Fitting a helical minibinder to a bacterial surface antigen domain

The chemical problem at this site is that prolines and other small nonpolar side chains sit among arginines, lysines, glutamines and exposed loop backbone. A binder has to cover the nonpolar parts without stranding polar groups that would otherwise be in water. The target is a surface antigen domain-containing protein from Hyphomicrobiales, possibly just one domain of it. All structures and binding effects here come from a computer model, with nothing measured in the lab.

Target sequence: MGASSESALWRGRSEDVTGSIAKPAPKLSRRLDAEDLRRAMAALGTALDPQGSGASVHWDNPQSGAKGSFTPTGQPYPIDAKVCRAFTAEISAEESVEKIQGHACREKSAEWALTEVKAVNKG

Starting binder: SKEDEKKMEKVFEIMEMLMEDFVGEVKNLKRKKKKDKGGKKELEREIENYKEYLYKQLKKYLKKAVPGLSDEEIEKILKLFMKEFENKLNN

Predicted starting complex, target first:
Amino acid sequence: MGASSESALWRGRSEDVTGSIAKPAPKLSRRLDAEDLRRAMAALGTALDPQGSGASVHWDNPQSGAKGSFTPTGQPYPIDAKVCRAFTAEISAEESVEKIQGHACREKSAEWALTEVKAVNKG
Amino acid sequence: SKEDEKKMEKVFEIMEMLMEDFVGEVKNLKRKKKKDKGGKKELEREIENYKEYLYKQLKKYLKKAVPGLSDEEIEKILKLFMKEFENKLNN
Repeated sequence: MGASSESALWRGRSEDVTGSIAKPAPKLSRRLDAEDLRRAMAALGTALDPQGSGASVHWDNPQSGAKGSFTPTGQPYPIDAKVCRAFTAEISAEESVEKIQGHACREKSAEWALTEVKAVNKG
Repeated sequence: SKEDEKKMEKVFEIMEMLMEDFVGEVKNLKRKKKKDKGGKKELEREIENYKEYLYKQLKKYLKKAVPGLSDEEIEKILKLFMKEFENKLNN
């Protein structure tokens, strides 16, 4: 499942960065502006909410025309000091559609944060 | 030690978070299945699957996070968490 070169997220996980805290967090797509990302991350939090229906949650930004959806794909699971969950996403921006697999995690009382993003290919 | 106590508090905090998430999942499942005439037996099976999955995840996490615990200590802790889980499902 090699991410495309646009998956700078894995580039930032290079080999030995113990201060990887300074690395950029995974991004859903380079085609999204800051407001797109804020709206998308809010929708992701709703989609991963255990009280939710498990259905896709949609978001859009009328200013940019970007839009997308998130769908949880598994049950929550614990890792280290976090609880995590897998999802798939579809993002439409600049007349391009991207399909994504990812994981997000949260600590106590925190918002969901992306920990892994991969482009989905047939192969 | 103080480090061990803080580590254990964190471990229990994560286990509690996971348990609360599963409570939410089961309550949502119950709402979805209210309309299905044959759904009661299916619902019970699905709830049992959630319990089994939660138990396995908590056990695996606890063993990895606190490797010095004996099997007996682990089972005692898990029994308490699963009892709390069931209590929350019945509220």

The binder's first helix runs past the target's Ala81, Val83, Pro76 and Pro50, while its second lies along the target's Gln75 to Asp80. Every substitution is in the binder, and each variant is compared with the baseline, meaning the best design so far.

With Asn28Val, predicted affinity rises, and the variant becomes the baseline. Asparagine hydrogen bonds to the backbone of the target's Gly52 and touches Ser53, whereas valine rests against Gln51 and Gly52. The binder's Tyr61 also reaches the target's Ile79. A compact nonpolar contact may be worth more here than a hydrogen bond that competes with water.

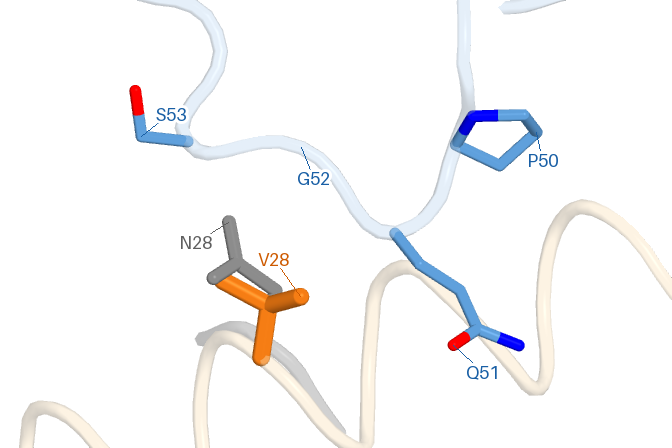
Asn28Val beside the target's Pro50 to Ser53, with the old side chain gray, the new one orange and target residues blue. These views use one predicted model apiece and draw its polar contacts as dashes; the text follows the consensus of the predictions, so the two can differ.

Leu18Phe ranks far worse and is dropped. Leucine lies against the target's Pro76, Tyr77 and Pro78, but with phenylalanine the model cannot place the binder reliably. The larger, rigid ring probably does not fit that space.

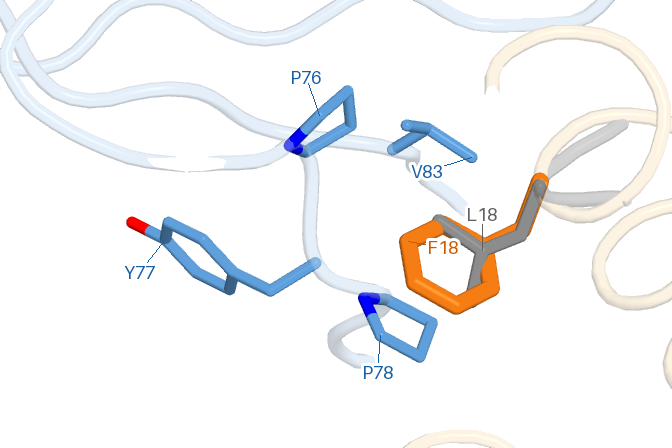
Leu18Phe laid onto the earlier pose, with the target's Pro76, Tyr77, Pro78 and Val83.

Glu25Ile is predicted to be helpful and is kept. Glutamate touches the target's Pro50, hydrogen bonds to Gln75 and forms a salt bridge with Arg85. Isoleucine gives up both polar links, contacts Pro76 as well as Pro50, and adds a backbone hydrogen bond with Pro50. Covering two proline rings with hydrocarbon apparently outweighs the lost charge pair.

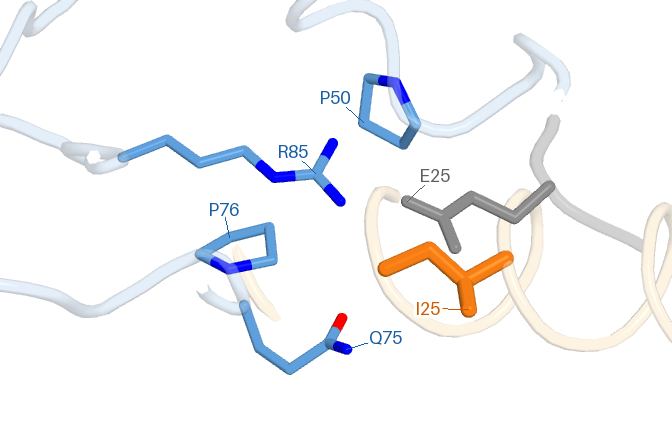
Glu25Ile with the target's Pro50, Gln75, Pro76 and Arg85.

Phe22Gln together with Gly24Ala ranks better, giving a new baseline. Phenylalanine leans on the target's Pro76, while glutamine only grazes it and Gln75. Alanine firms up glycine's faint contact with the target's Pro50 and Gln51, and generally favors a helix. Meanwhile the binder's Tyr53 gains hydrogen bonds to the backbone of the target's Gln75 and Pro76. Either substitution could be responsible for the gain.

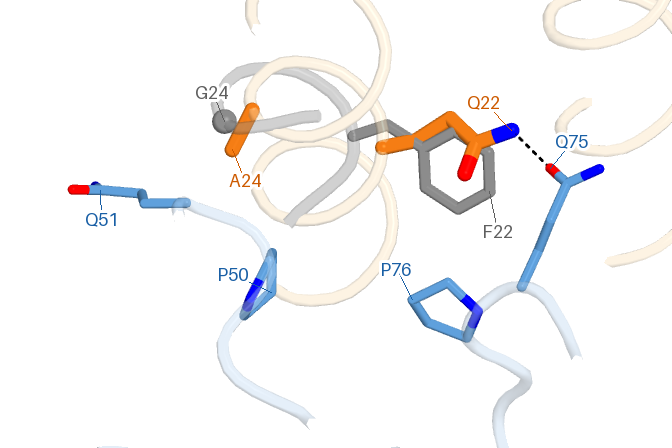
Gly24Ala and Phe22Gln with the target's Pro50, Gln51, Gln75 and Pro76.

Lys10Met leaves predicted affinity about the same, so lysine stays. Both side chains touch the target's Ala81, suggesting that a long chain serves with or without a charged tip. The binder's Glu13 loses contact with the target's Lys108 at no evident cost.

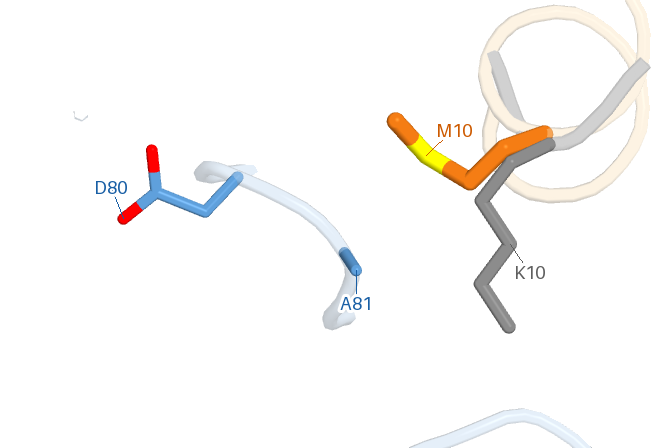
Lys10Met near the target's Asp80 and Ala81.

Predicted affinity falls with Gln22His, which is set aside. Histidine makes more direct contact than glutamine, touching the target's Pro76 and hydrogen bonding to its backbone. However, the binder's Tyr53 loses both of its backbone hydrogen bonds to that loop, so the new contact may come at a neighbor's expense.

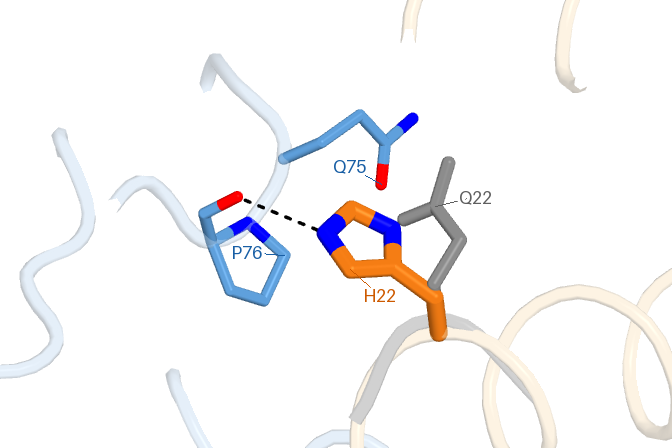
Gln22His beside the target's Gln75 and Pro76.

The pair Lys10Val and Ile14Leu ranks far worse and is discarded. Both original residues touch the target's Ala81, and Ile14 also meets Lys82. The variant yields no trustworthy binding arrangement, so contacts cannot show which substitution is at fault.

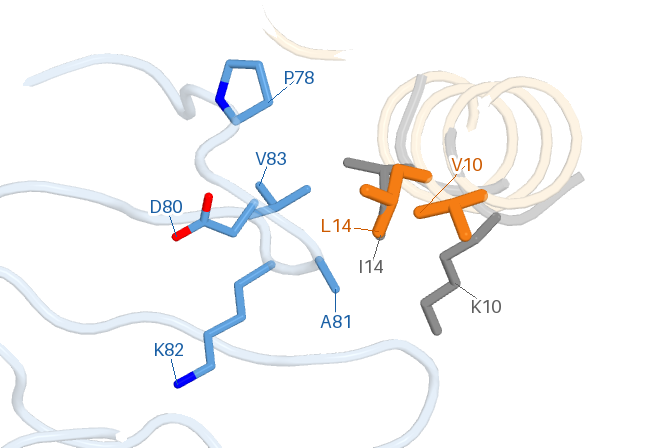
Ile14Leu and Lys10Val laid onto the earlier pose, near the target's Pro78 and Asp80 to Val83.

Combining Ile14Tyr with Tyr53Glu makes predicted affinity decrease sharply, and neither is kept. Again the model finds no dependable placement. Tyrosine may crowd the target's Ala81 and Lys82, while glutamate can neither cover the target's Gln75 and Pro76 as a ring does nor donate a hydrogen bond to a backbone carbonyl. Either change might be enough.

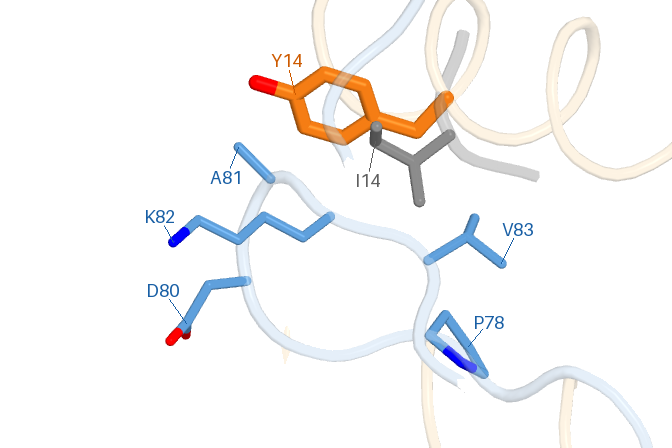
Ile14Tyr laid onto the earlier pose, near the target's Pro78 and Asp80 to Val83.

Asp21Asn plus Gln57Asn is predicted to be very harmful, and the baseline stands. Position 21 still touches the target's Pro50 and Pro76 but loses its salt bridge with Arg106, and the shortened residue 57 still reaches the target's Pro78. It is tempting to blame the salt bridge, but a double substitution cannot establish that.

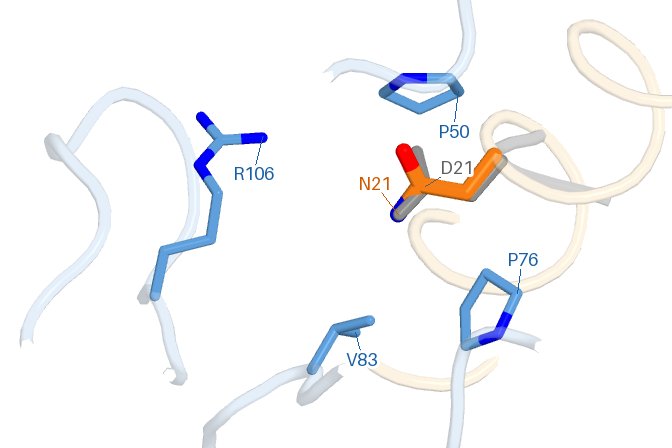
Asp21Asn with the target's Pro50, Pro76, Val83 and Arg106.

Ile14Thr, Met17Phe and Tyr50Lys together raise predicted affinity, and all three are carried forward. Threonine keeps isoleucine's contact with the target's Ala81 but not Lys82. Phenylalanine adds the target's Arg106 to the Val83, Glu107 and Lys108 that methionine touches, and lysine only brushes the target's Gln75, where tyrosine made full contact. The binder's Glu20 gains a salt bridge with the target's Lys108 as Glu13 loses touch with it. A ring lying against the hydrocarbon stems of charged residues is a plausible benefit, though its share is not isolated.

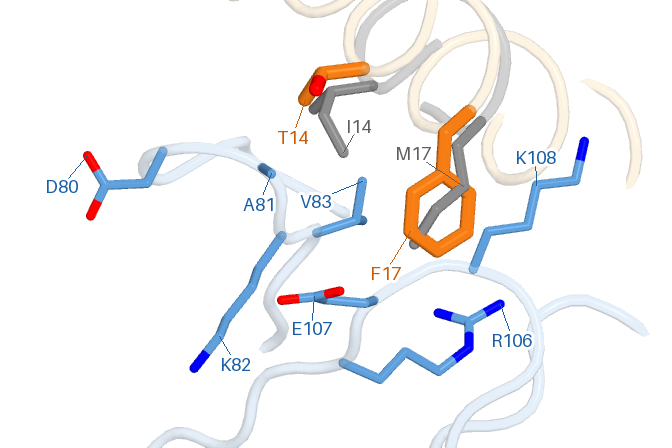
Met17Phe and Ile14Thr with the target's Asp80 to Val83 and Arg106 to Lys108.

Gln22Met ranks far worse, so glutamine remains. In this baseline it hydrogen bonds to the target's Gln75, and with methionine the model loses confidence in the complex. The two are similar in length, which suggests that the amide matters.

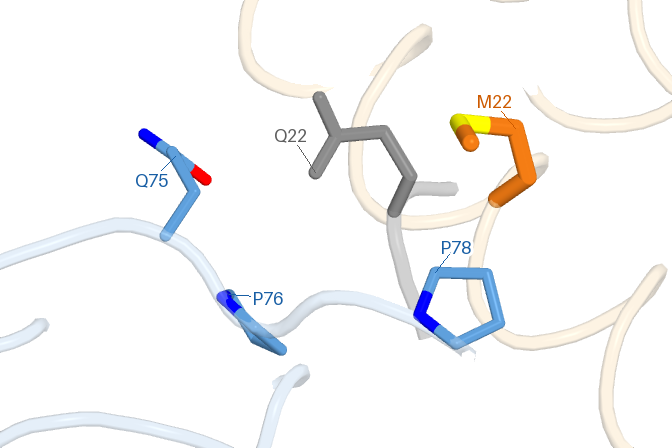
Gln22Met near the target's Gln75, Pro76 and Pro78.

Thr14Val is predicted to be harmless, but brings no gain and is not adopted. These similarly shaped side chains both touch the target's Ala81, so threonine's hydroxyl seems dispensable.

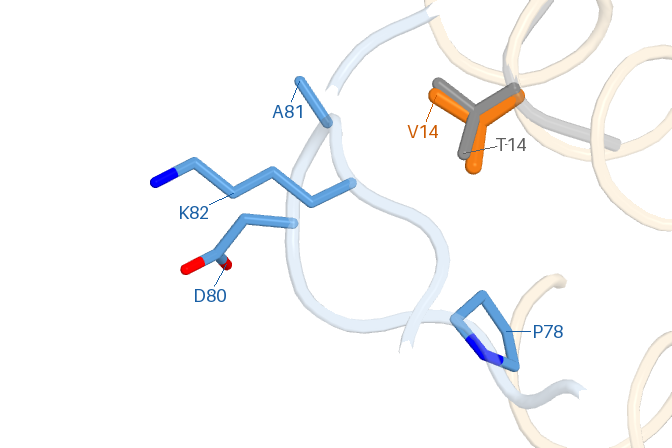
Thr14Val beside the target's Pro78, Asp80, Ala81 and Lys82.

Predicted affinity also holds steady with Ala24Phe, and alanine is retained. Alanine here contacts the target's Pro50, and the ring extends that to Gln51. There is evidently room for bulk, but little reward for it.

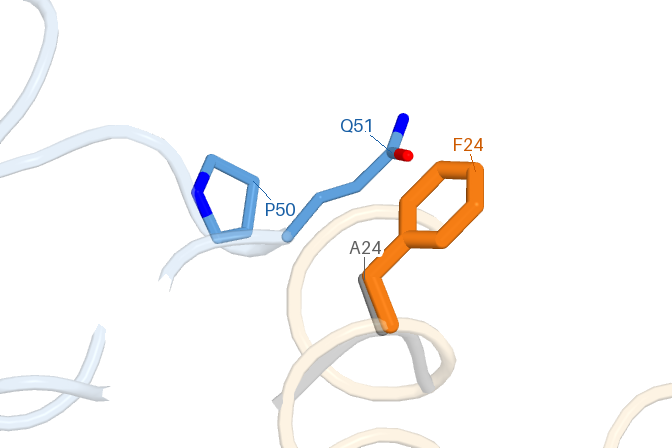
Ala24Phe next to the target's Pro50 and Gln51.

When Thr14Asn is paired with Gln22Leu, predicted affinity decreases and the baseline is unchanged. Asparagine still touches the target's Ala81 and adds a hydrogen bond to the Asp80 backbone, while leucine trades the bond to the target's Gln75 for contact with Pro76. The binder's Lys50 now bonds to that Gln75, and its Phe17 reaches the target's Lys82. These additions do not compensate. Losing Gln22 would fit the earlier results, but Asn14 may contribute too.

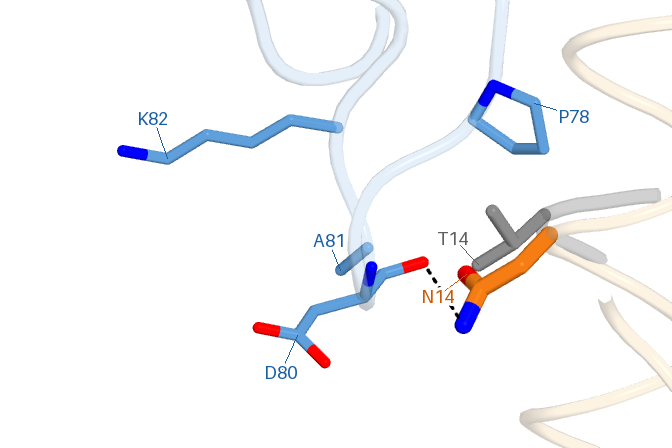
Thr14Asn beside the target's Pro78, Asp80, Ala81 and Lys82.

Asp21Ser ranks about the same, and aspartate stays. Serine keeps the contacts with the target's Pro50 and Pro76 and loses the Arg106 salt bridge, while a new one appears between the binder's Lys10 and the target's Glu107. The Arg106 pairing therefore looks replaceable, and its loss alone is a poor explanation for the Asp21Asn and Gln57Asn result.

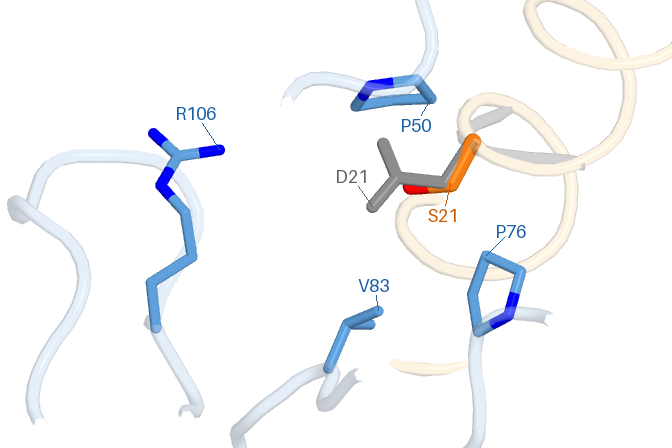
Asp21Ser with the target's Pro50, Pro76, Val83 and Arg106.

Tyr61Arg sends predicted affinity steeply down and is rejected. Tyrosine lies against the target's Pro78 and Asp80 and hydrogen bonds to the Asp80 backbone, whereas the arginine variant has no convincing docked position. A possible charge pair with that aspartate seems no replacement for the ring and hydroxyl.

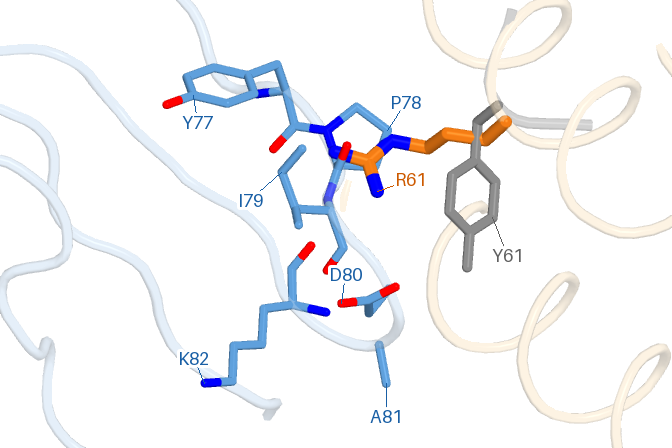
Tyr61Arg laid onto the earlier pose, along the target's Tyr77 to Lys82.

Ile25Gln ranks far worse, leaving isoleucine in place. Glutamine keeps the target's Pro50 and hydrogen bonds to Gln75, much as the original glutamate does, but no longer covers Pro76. The binder's Leu18 also loses the target's Tyr77, and its Asp21 loses the bridge to Arg106. Both polar residues point to a preference for hydrocarbon between these prolines.

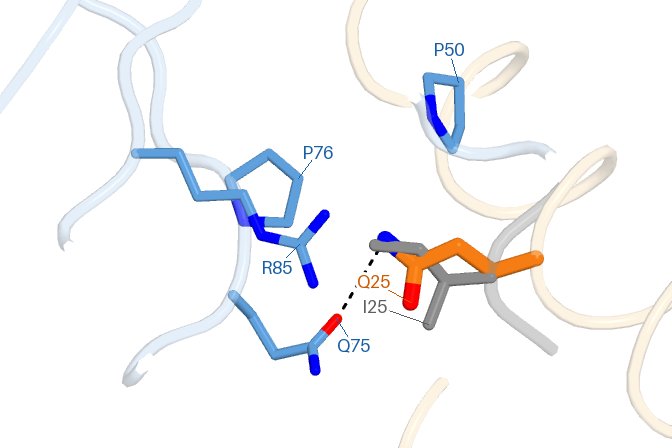
Ile25Gln with the target's Pro50, Gln75, Pro76 and Arg85.

Phe17Glu is predicted to be harmful and is not taken up. Of the ring's target partners, Val83, Arg106, Glu107 and Lys108, glutamate retains only Lys108, bonding to its backbone. The binder's Glu20 loses its salt bridge, and its Tyr61 shifts its hydrogen bond from the target's Asp80 to Ala81 and touches Ile79. Despite the nearby positive charges, this patch appears to favor nonpolar cover.

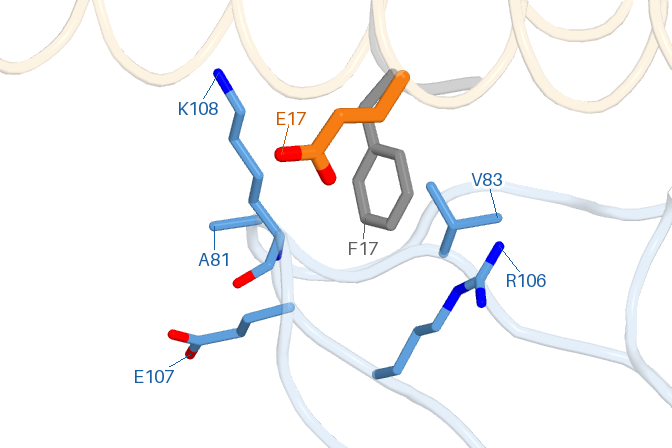
Phe17Glu with the target's Ala81, Val83 and Arg106 to Lys108.

Asp4Glu makes no real difference to predicted affinity, and the baseline holds. Neither side chain has a lasting contact with the target.

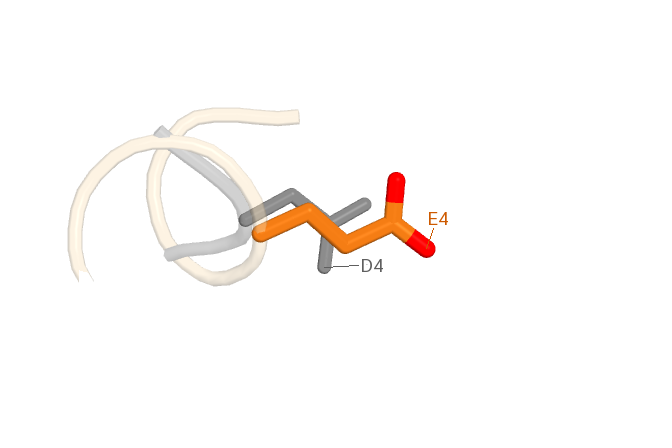
Asp4Glu, with no target residue close enough to be drawn.

The best design overall carries Ile14Thr, Met17Phe, Phe22Gln, Gly24Ala, Glu25Ile, Asn28Val and Tyr50Lys. It ranks far better than the start, and its interface is modelled with confidence.

Final binder: SKEDEKKMEKVFETMEFLMEDQVAIVKVLKRKKKKDKGGKKELEREIENKKEYLYKQLKKYLKKAVPGLSDEEIEKILKLFMKEFENKLNN

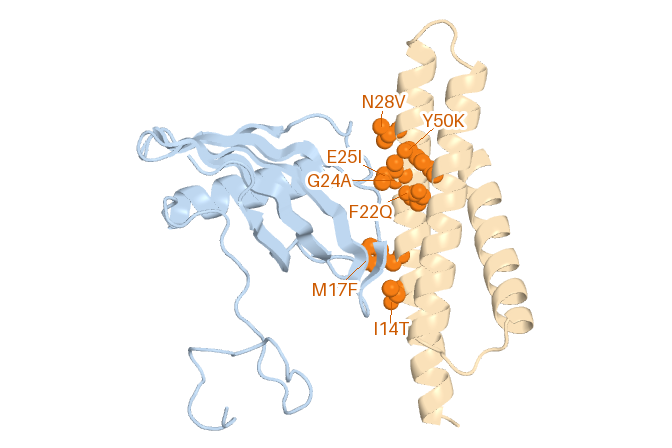
The final complex, with the target pale blue, the binder pale orange and side chains that differ from the start as orange spheres.

The predictions favor a binder with well-fitted nonpolar side chains along its first helix: Phe17 over the target's Val83 and Arg106 to Lys108, Leu18 against Pro76 to Pro78, Ile25 across Pro50 and Pro76, and Val28 on the Gln51 loop. A small branched residue serves at binder position 14, and positions 21 and 24 allow some latitude. The favored polar contacts are specific: the binder's Gln22 to the target's Gln75, and the binder's Tyr61 and probably Tyr53 to the backbone between the target's Gln75 and Asp80. The predictions argue against an aromatic ring at binder position 18, acid or amide side chains at 25, an acid at 17, and replacing Gln22 or Tyr61. They give little reason to chase salt bridges at the expense of covering the target's prolines and Val83.